The binder, a nanobody, covers a surface of the Spirochaetaceae ribonuclease P protein component made up of a helix, the strands beside it and nearby loops. Every structure and binding effect here is a model prediction, and none is an experimental finding.

Target sequence: MKENLTKNERLGKKSDLNRIFANGNTSKCYGAKILFLKSSLTYSRFAITIVRKFGNAVERNYTKRIFREFFRKQKFSIKESYDIVFVVYPGDFSYQNRLEQFNLLIKRANLVKSH

Starting nanobody: QVQLQESGGGLVQAGGSLRLSCAASGRNTDNLVIGWFRQAPGKEREFVAAIRGILGSTKYVDSVKGRFTISRDNSKNTVYLEMNSLKPEDTAVYYCGAKYNYDDGPVDEDSITYWGQGTQVTVSS

Backbone model:
């Protein structure tokens, strides 16, 4: 089993991203924000964007990889039928800081499943 | 729906200065990348300058480097173009253009989704 999200669970199309950035609801914390929009799919889709260049390609790819990992490990606790984009800002943030950002934003967006 | 409103154009003598403003209104405007383009009579619209995000990384066409400065006031959703040492060759209709900042792609005419109406800048000799 690959460590990455399935192809269907990734947002990649320009039109989808543009729609979410245009119409999505937004919540913020120090170092990141989340955009989210209800969709007609039976599952949720996910993307990470770094809206401005920070670090080198290795640093950017690492940041994207850990956010994909956070989502992959928690996706069954996250509500279905949403398009979700994390926007990650540069800063001196540890792995643990980034996990806290992810969890806080999911909670603020009311995207945690109820029992 | 995003709307862009340019202002600040006019007639100025060579060597003079103007400040253009581009005010953005609509949904999620803080997610926009905003740039300036210009179109001289009989020519294609060309890129002038762009600014990305809060950290304000900027890009300029070579012909305006050192003379034009782009800046952003995030509290007003407004982007400014300070134009100094103006030359007759700078005469054009200046447009602001915007796109949502969902990737790190270039800011060029083909990538712009929203355009302002344009403001005339005329530099007399």
């Amino acid at each position: 089993m690959k460590e990455n999200l399935t192809k269907n669970e990734r947002l990649g199309k320009k039109s989808d991203l543009n729609r979410i950035f245009a119409n999505g609801n937004t919540s913020k914390c120090y170092g990141a924000k989340i955009l989210f929009l209800k969709s007609s799919l039976t599952y949720s889709r996910f993307a990470i964007t770094i809206v401005r260049k920070f670090g080198n390609a290795v640093e950017r790819n690492y940041t994207k990889r850990i956010f994909r990992e956070f989502f992959r490990k928690q996706k069954f606790s996250i509500k279905e039928s949403y398009d979700i984009v994390f926007v990650v800002y540069p800063g001196d943030f540890s792995y643990q800081n980034r996990l806290e950002q992810f969890n806080l934003l999911i909670k603020r967006a009311n995207l945690v499943k109820s029992h | 729906q995003v709307q862009l409103q340019e202002s600040g154009g006019g007639l100025v003598q060579a060597g003079g200065s103007l400040r253009l403003s581009c005010a953005a209104s609509g949904r999620n405007t803080d997610n926009l990348v905003i740039g300036w383009f210009r179109q001289a009579p009989g020519k294609e619209r060309e890129f002038v300058a762009a600014i990305r995000g809060i950290l304000g990384s900027t890009k300029y066409v070579d012909s305006v480097k050192g003379r034009f400065t782009i800046s952003r006031d995030n509290s007003k959703n407004t982007v400014y173009l300070e134009m100094n040492s103006l030359k007759p060759e700078d005469t054009a209709v200046y447009y602001c253009g915007a796109k949502y900042n969902y990737d790190d792609g270039p800011v060029d005419e083909d990538s712009i989704t929203y355009w302002g109406q344009g403001t005339q800048v005329t530099v007399s000799s």

Numbering runs sequentially along each chain and follows no antibody scheme. Substituted residues always belong to the binder, and the residues they touch to the target.

The first mutant combines Tyr102→Leu, Asp103→Tyr and Asp104→Glu in CDR3. Tyr102 packs against the target helix at Lys14, Leu17, Asn18 and Phe21, with a backbone hydrogen bond to Thr49. Asp103 grazes Thr49, and Asp104 grazes Ile50, Val51 and Arg52. Predicted affinity falls relative to the starting design. No reliable pose emerges; leucine may cover the helix less well than a ring, but the substitutions cannot be separated.

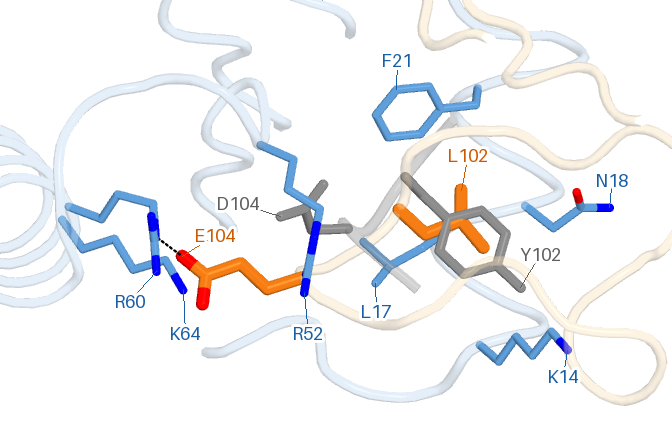
Tyr102→Leu and Asp104→Glu near target Lys14, Leu17, Asn18, Phe21 and Arg52, with old side chains gray, new ones orange and target residues blue. Here and below, any dashes link polar atoms that lie close in one sampled model; the text follows the consensus of the predictions, so the two can differ.

Asn101→Asp changes a CDR3 residue that only brushes target Phe21. This mutant is predicted to bind more strongly and becomes the best design so far. Asp101 still hardly touches the target, but binder Asp104 now packs on Val51 and hydrogen-bonds to the backbone of target Arg52. The benefit may be indirect, through loop shape or added negative charge near a basic surface.

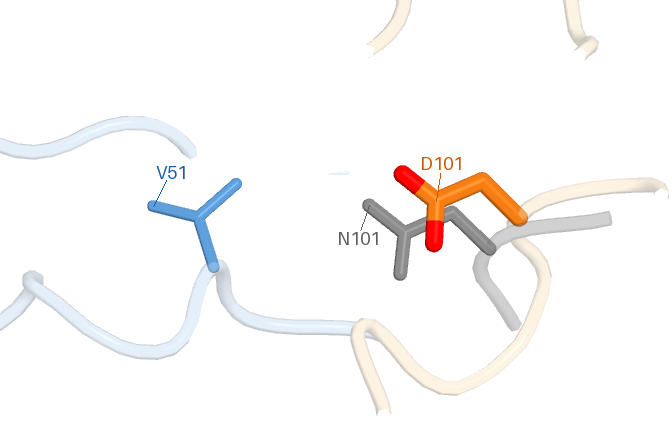
Asn101→Asp, with target Val51.

Tyr102→Phe removes the hydroxyl from the ring lying against target Lys14, Leu17, Asn18 and Phe21. Swap it in and modelled binding stays about the same, so tyrosine is kept. Phenylalanine preserves that packing and the backbone bond to Thr49, suggesting that the ring matters more than the hydroxyl here.

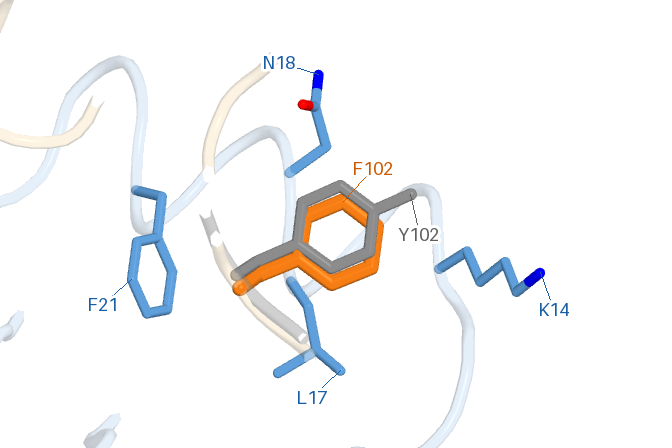
Tyr102→Phe beside target Lys14, Leu17, Asn18 and Phe21.

Asn28→Met, Ile54→Leu, Tyr100→Pro and Gly105→Glu span all three CDRs. Asn28 hydrogen-bonds to the target backbone at Phe21, Ala22 and Gly24, and Tyr100 packs on Phe21 and Ala22. Ile54 barely reaches Lys28 and Lys33, and Gly105 barely reaches Arg52. This mutant falls far short of the best design so far in predicted binding. Its placement is uncertain, plausibly because it gives up both a hydrogen-bonding amide and an aromatic ring.

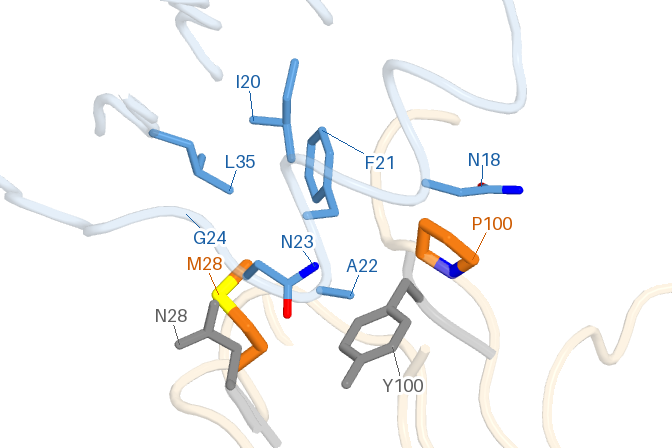
Asn28→Met and Tyr100→Pro around target Phe21, Ala22 and Gly24.

Arg27→Tyr, Leu55→Tyr and Tyr100→His replace a CDR1 hydrogen bond donor to target Asn23, a CDR2 contact with Tyr89, and the ring on Phe21 and Ala22. Computed affinity drops sharply. With no trustworthy pose, the cause could lie in either bulky tyrosine or in the smaller, more polar histidine.

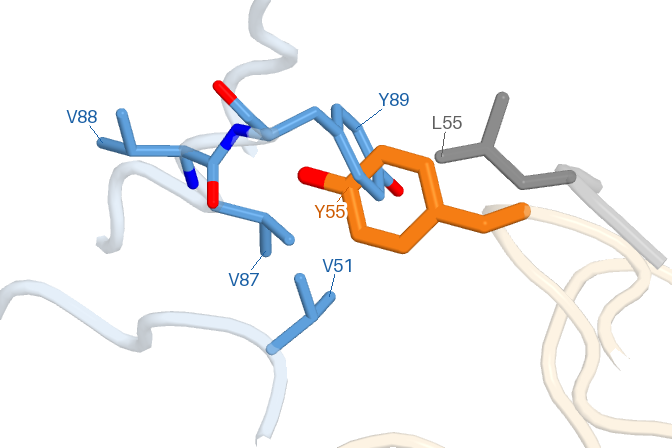
Leu55→Tyr overlaid on the earlier design's pose, near target Val51, Val87 and Tyr89.

Next come Leu55→Met, Tyr100→Trp, Asp104→Ser and Asp108→Thr. Leu55 rests on target Tyr89, and Tyr100 on Phe21 and Ala22. Asp104 touches Val51 and Arg52, bonding to the latter's backbone, while Asp108 has no lasting contact. The mutant is predicted to bind more strongly than the best design so far, and all four substitutions carry forward. Trp100 extends its packing to Asn18, Met55 lies against Val51, Lys53 and Pro90, Ser104 retains packing on Arg52, and Thr108 stays clear. The larger indole may cover the helix better, though this mutant alone cannot assign credit.

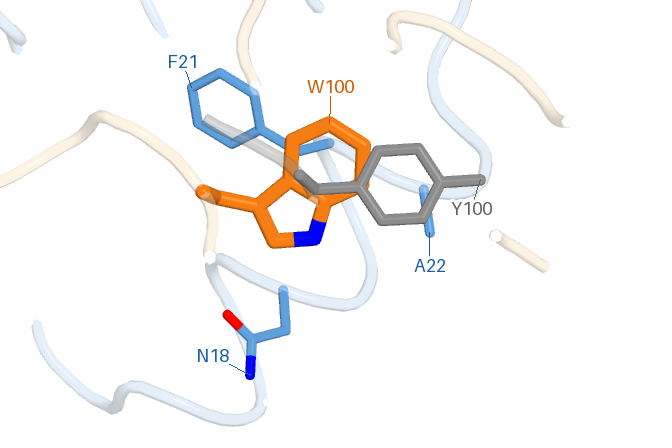
Tyr100→Trp beside target Asn18, Phe21 and Ala22.

Asp30→Tyr, Ile54→Pro and Asp101→Asn alter a salt bridge to target Lys33, packing on Val51 and Tyr89, and a faint contact with Thr49. With these swapped in, the nanobody is expected to be a much weaker binder. No dependable pose is found. Two negative charges disappear and proline may distort CDR2, any of which could contribute.

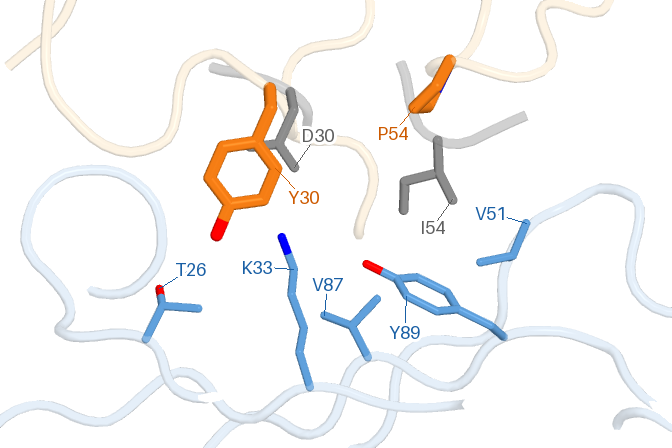
Asp30→Tyr and Ile54→Pro overlaid on the earlier design's pose, near target Lys33, Val51 and Tyr89.

Another mutant carries Arg27→Tyr, Trp100→Tyr, Tyr102→Met and Ser104→Trp. Arg27 now packs on target Ala22 and Asn23 and hydrogen-bonds to Asn25 and the Gly24 backbone. Trp100 and Tyr102 cover the helix between Lys14 and Ala22, with Tyr102 bonding to Asn18, and Ser104 touches Arg52. In the model, this mutant badly underperforms the best design so far. Its contacts cannot be read reliably, but shrinking one helix-facing ring and removing the other may be part of the cost.

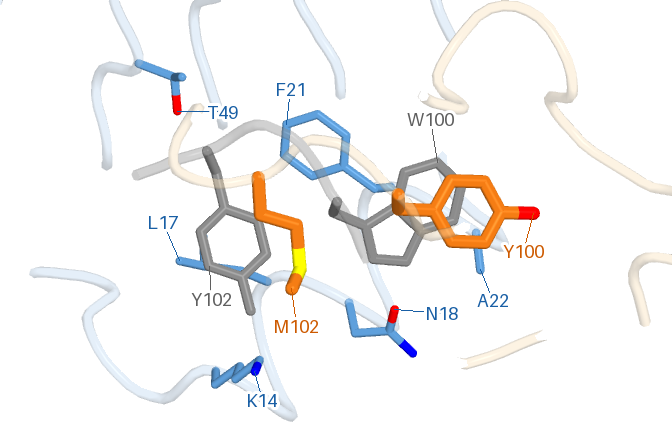
Tyr102→Met and Trp100→Tyr along target Lys14, Leu17, Asn18, Phe21 and Ala22.

Arg27→Tyr also appears with Asn31→Gln, Arg52→Lys and Ser57→Phe. Arg27 holds the target's Ala22 to Asn25 stretch, and Asn31 packs on Phe21 and hydrogen-bonds to Lys33. Binder Arg52 sits against the like-charged target Arg52, and Ser57 against Lys53. Predicted affinity is greatly reduced. The mutant has no well-defined pose, and the contacts do not identify a cause.

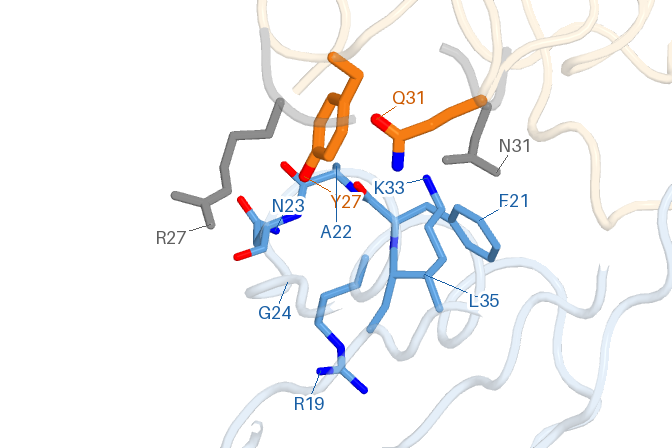
Arg27→Tyr and Asn31→Gln overlaid on the earlier design's pose, near target Phe21, Asn23, Gly24 and Lys33.

Arg27→Tyr on its own changes only the residue bonding to target Gly24 and Asn25 and packing on Ala22 and Asn23. The mutant is predicted to bind far less strongly than the best design so far. Again no pose is convincing. A rigid, bulky ring probably cannot offer hydrogen bonds where this turn needs them, and it may have hurt the earlier combinations containing it.

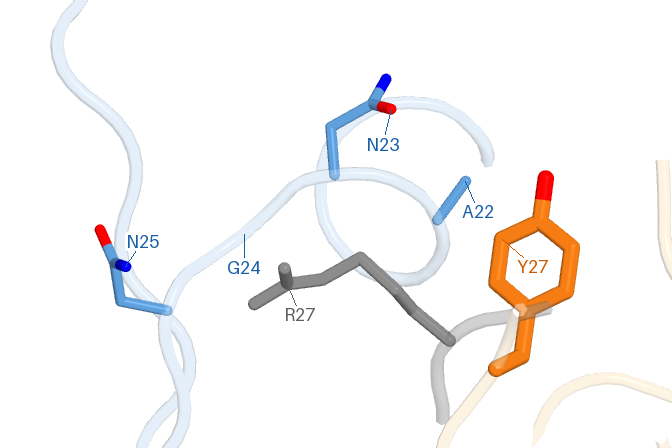
Arg27→Tyr beside target Ala22, Asn23, Gly24 and Asn25.

Trp100→Tyr alone restores the original residue where the indole covers target Asn18, Phe21 and Ala22. The swap gives a weaker binder in the prediction. Tyrosine keeps Phe21 and Ala22 but loses Asn18, and CDR1 contacts rearrange. This isolates a benefit of tryptophan, probably from its broader packing surface.

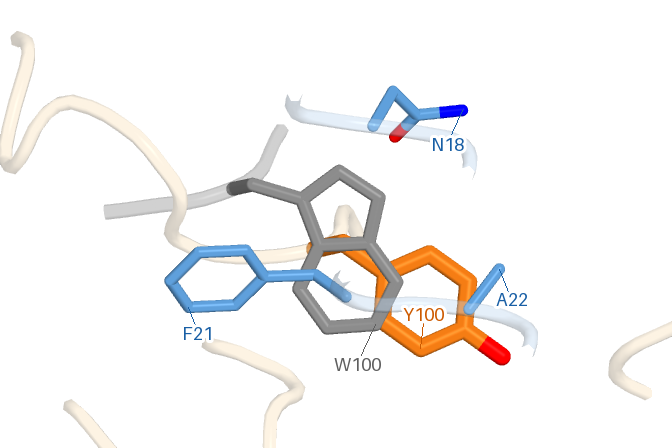
Trp100→Tyr beside target Asn18, Phe21 and Ala22.

Asn28→Ile, Ile54→Pro, Ser57→Tyr and Asp110→Asn are made together. Asn28 hydrogen-bonds to target Thr26 and the Phe21 and Gly24 backbone, and packs on Leu35. Ile54 touches Val51 and Tyr89, Ser57 touches Lys53, and Asp110 has no persistent partner. Computed binding lies far below that of the best design so far. The complex is not reliably modelled; lost hydrogen bonds at 28 and proline in CDR2 are both plausible causes.

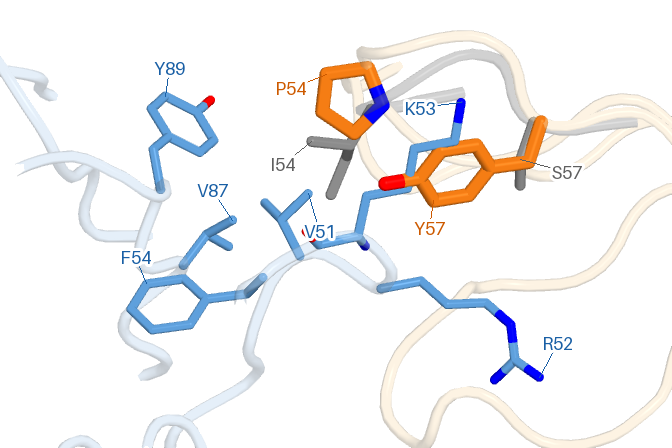
Ile54→Pro and Ser57→Tyr overlaid on the earlier design's pose, near target Val51, Lys53 and Tyr89.

Arg52→Asp, Trp100→Tyr and Tyr102→Asn reverse the charge facing target Arg52 and shrink both residues covering the helix from Lys14 to Ala22. Predicted affinity decreases. Asp52 forms no steady contact, let alone a salt bridge. Asn102 keeps the Asn18 hydrogen bond but packs only on Leu17 and Phe21, and binder Asp30 loses its salt bridge to Lys33. Tyr100 does reach Asn18 here, so that contact alone seems insufficient to offset the smaller side chains and other losses.

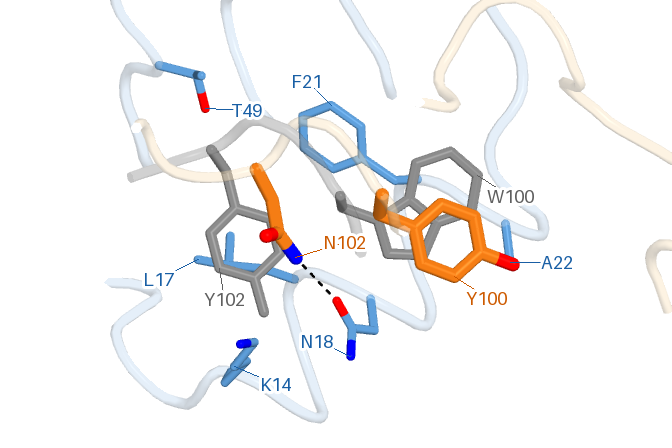
Tyr102→Asn and Trp100→Tyr along target Lys14, Leu17, Asn18, Phe21 and Ala22.

Asn28→Leu puts a similarly sized hydrocarbon in place of the amide that bonds to target Phe21, Gly24 and Thr26 and touches Leu35. This mutant is expected to bind much less strongly than the best design so far. It yields no credible pose. Leucine's side chain cannot hydrogen-bond and would likely bury polar target groups without partners, as methionine and isoleucine would.

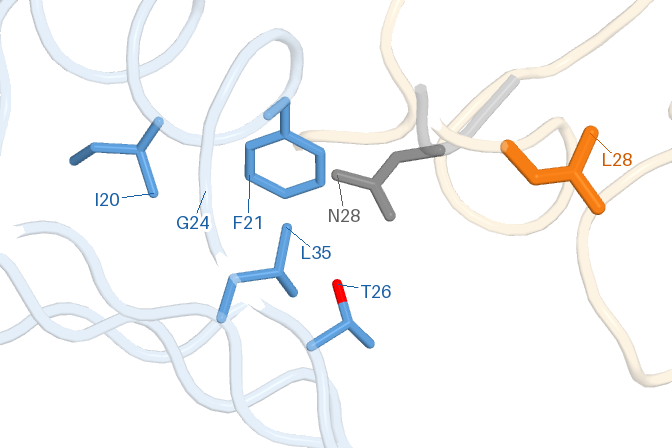
Asn28→Leu among target Phe21, Gly24, Thr26 and Leu35.

Asn28→Arg, Ile54→Val, Ser57→His and Tyr102→Asp affect that same hydrogen bond network, the CDR2 contacts with target Val51, Tyr89 and Lys53, and the ring on the helix. Together they make a far weaker binder in the model. The pose is unresolved. Arginine may be too long for asparagine's site, and aspartate is a poor match for Leu17 and Phe21, but neither is isolated.

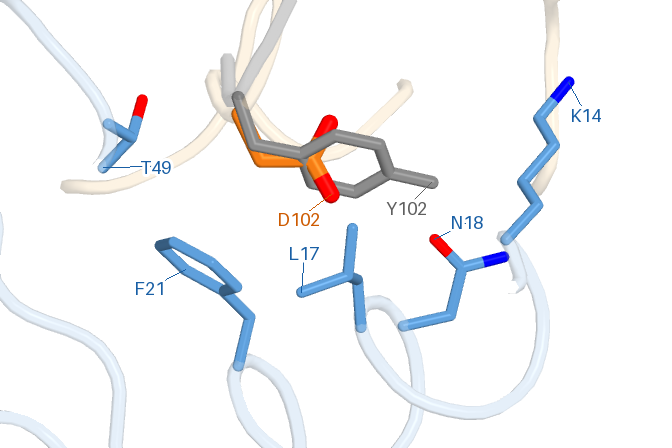
Tyr102→Asp overlaid on the earlier design's pose, beside target Lys14, Leu17, Asn18 and Phe21.

Ser57→Arg, Trp100→Tyr and Thr113→Ser change residues that respectively pack on target Lys53, cover Asn18, Phe21 and Ala22, and graze Asn18. The mutant underperforms the best design so far in predicted binding. The pose shifts: Arg57 only skims Val51, Arg52 and Lys53, while Tyr100 and Ser113 both lose Asn18. Losing tryptophan could account for this, and arginine near a basic loop may add to it.

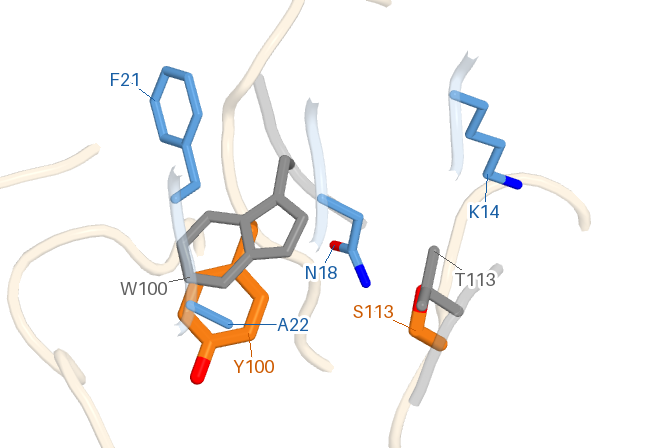
Trp100→Tyr and Thr113→Ser near target Lys14, Asn18, Phe21 and Ala22.

Arg27→Asn, Asp30→Glu and Met55→Leu change the contact with target Ala22 to Asn25, the salt bridge to Lys33, and the packing on Val51, Lys53 and Pro90. Predicted affinity rises over the best design so far, and all three are kept. Asn27 packs on Ala22 and hydrogen-bonds to the Ala22 and Gly24 backbone, Glu30 maintains the salt bridge, and Leu55 packs on Val51, Arg52 and Lys53. Binder Ala50 and Arg52 also gain packing on target Phe54. A compact amide may suit the turn where tyrosine does not, but the gain belongs to the three jointly.

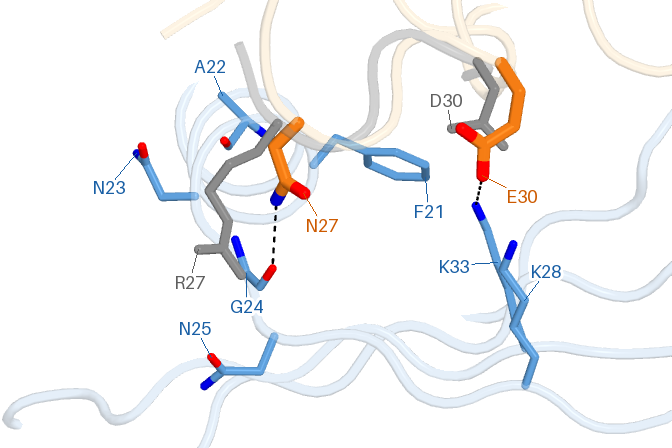
Arg27→Asn and Asp30→Glu near target Ala22, Gly24, Lys28 and Lys33.

This last mutant is the best overall, predicted to bind far better than the start, with moderate confidence in its interface. It carries Arg27→Asn, Asp30→Glu, Tyr100→Trp, Asn101→Asp, Asp104→Ser and Asp108→Thr, with position 55 back at leucine.

Final nanobody: QVQLQESGGGLVQAGGSLRLSCAASGNNTENLVIGWFRQAPGKEREFVAAIRGILGSTKYVDSVKGRFTISRDNSKNTVYLEMNSLKPEDTAVYYCGAKWDYDSGPVTEDSITYWGQGTQVTVSS

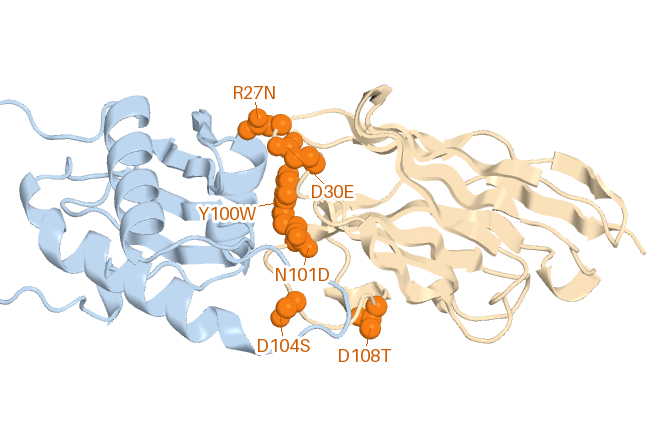
The whole final complex, with the target pale blue, the binder pale orange and side chains that differ from the start as orange spheres.

For this target, the predictions favor aromatic cover of the helix around Phe21: tryptophan at binder position 100 and tyrosine at 102, where phenylalanine scored about equally on an earlier design. At the helix's end they favor polar side chains that bond to exposed backbone, with asparagine at 28 and asparagine or arginine at 27. Target Lys33 pairs with an acid at binder 30 and with binder Asn31, and aspartate is preferred to asparagine at 101 despite little direct contact.

On the other side, the favored design sets binder Ile54 against target Val51 and Tyr89, and Leu55 against Val51 to Lys53, while binder Val33, Ala50, Arg52, Lys59 and Val107 surround target Phe54. These contacts are not tested singly. The clearest substitutions to avoid are tyrosine at 27, leucine at 28 and tyrosine in place of Trp100. Proline at 54, larger residues at 57 and nonaromatic residues at 102 also accompany weaker predicted binding, though only in combinations.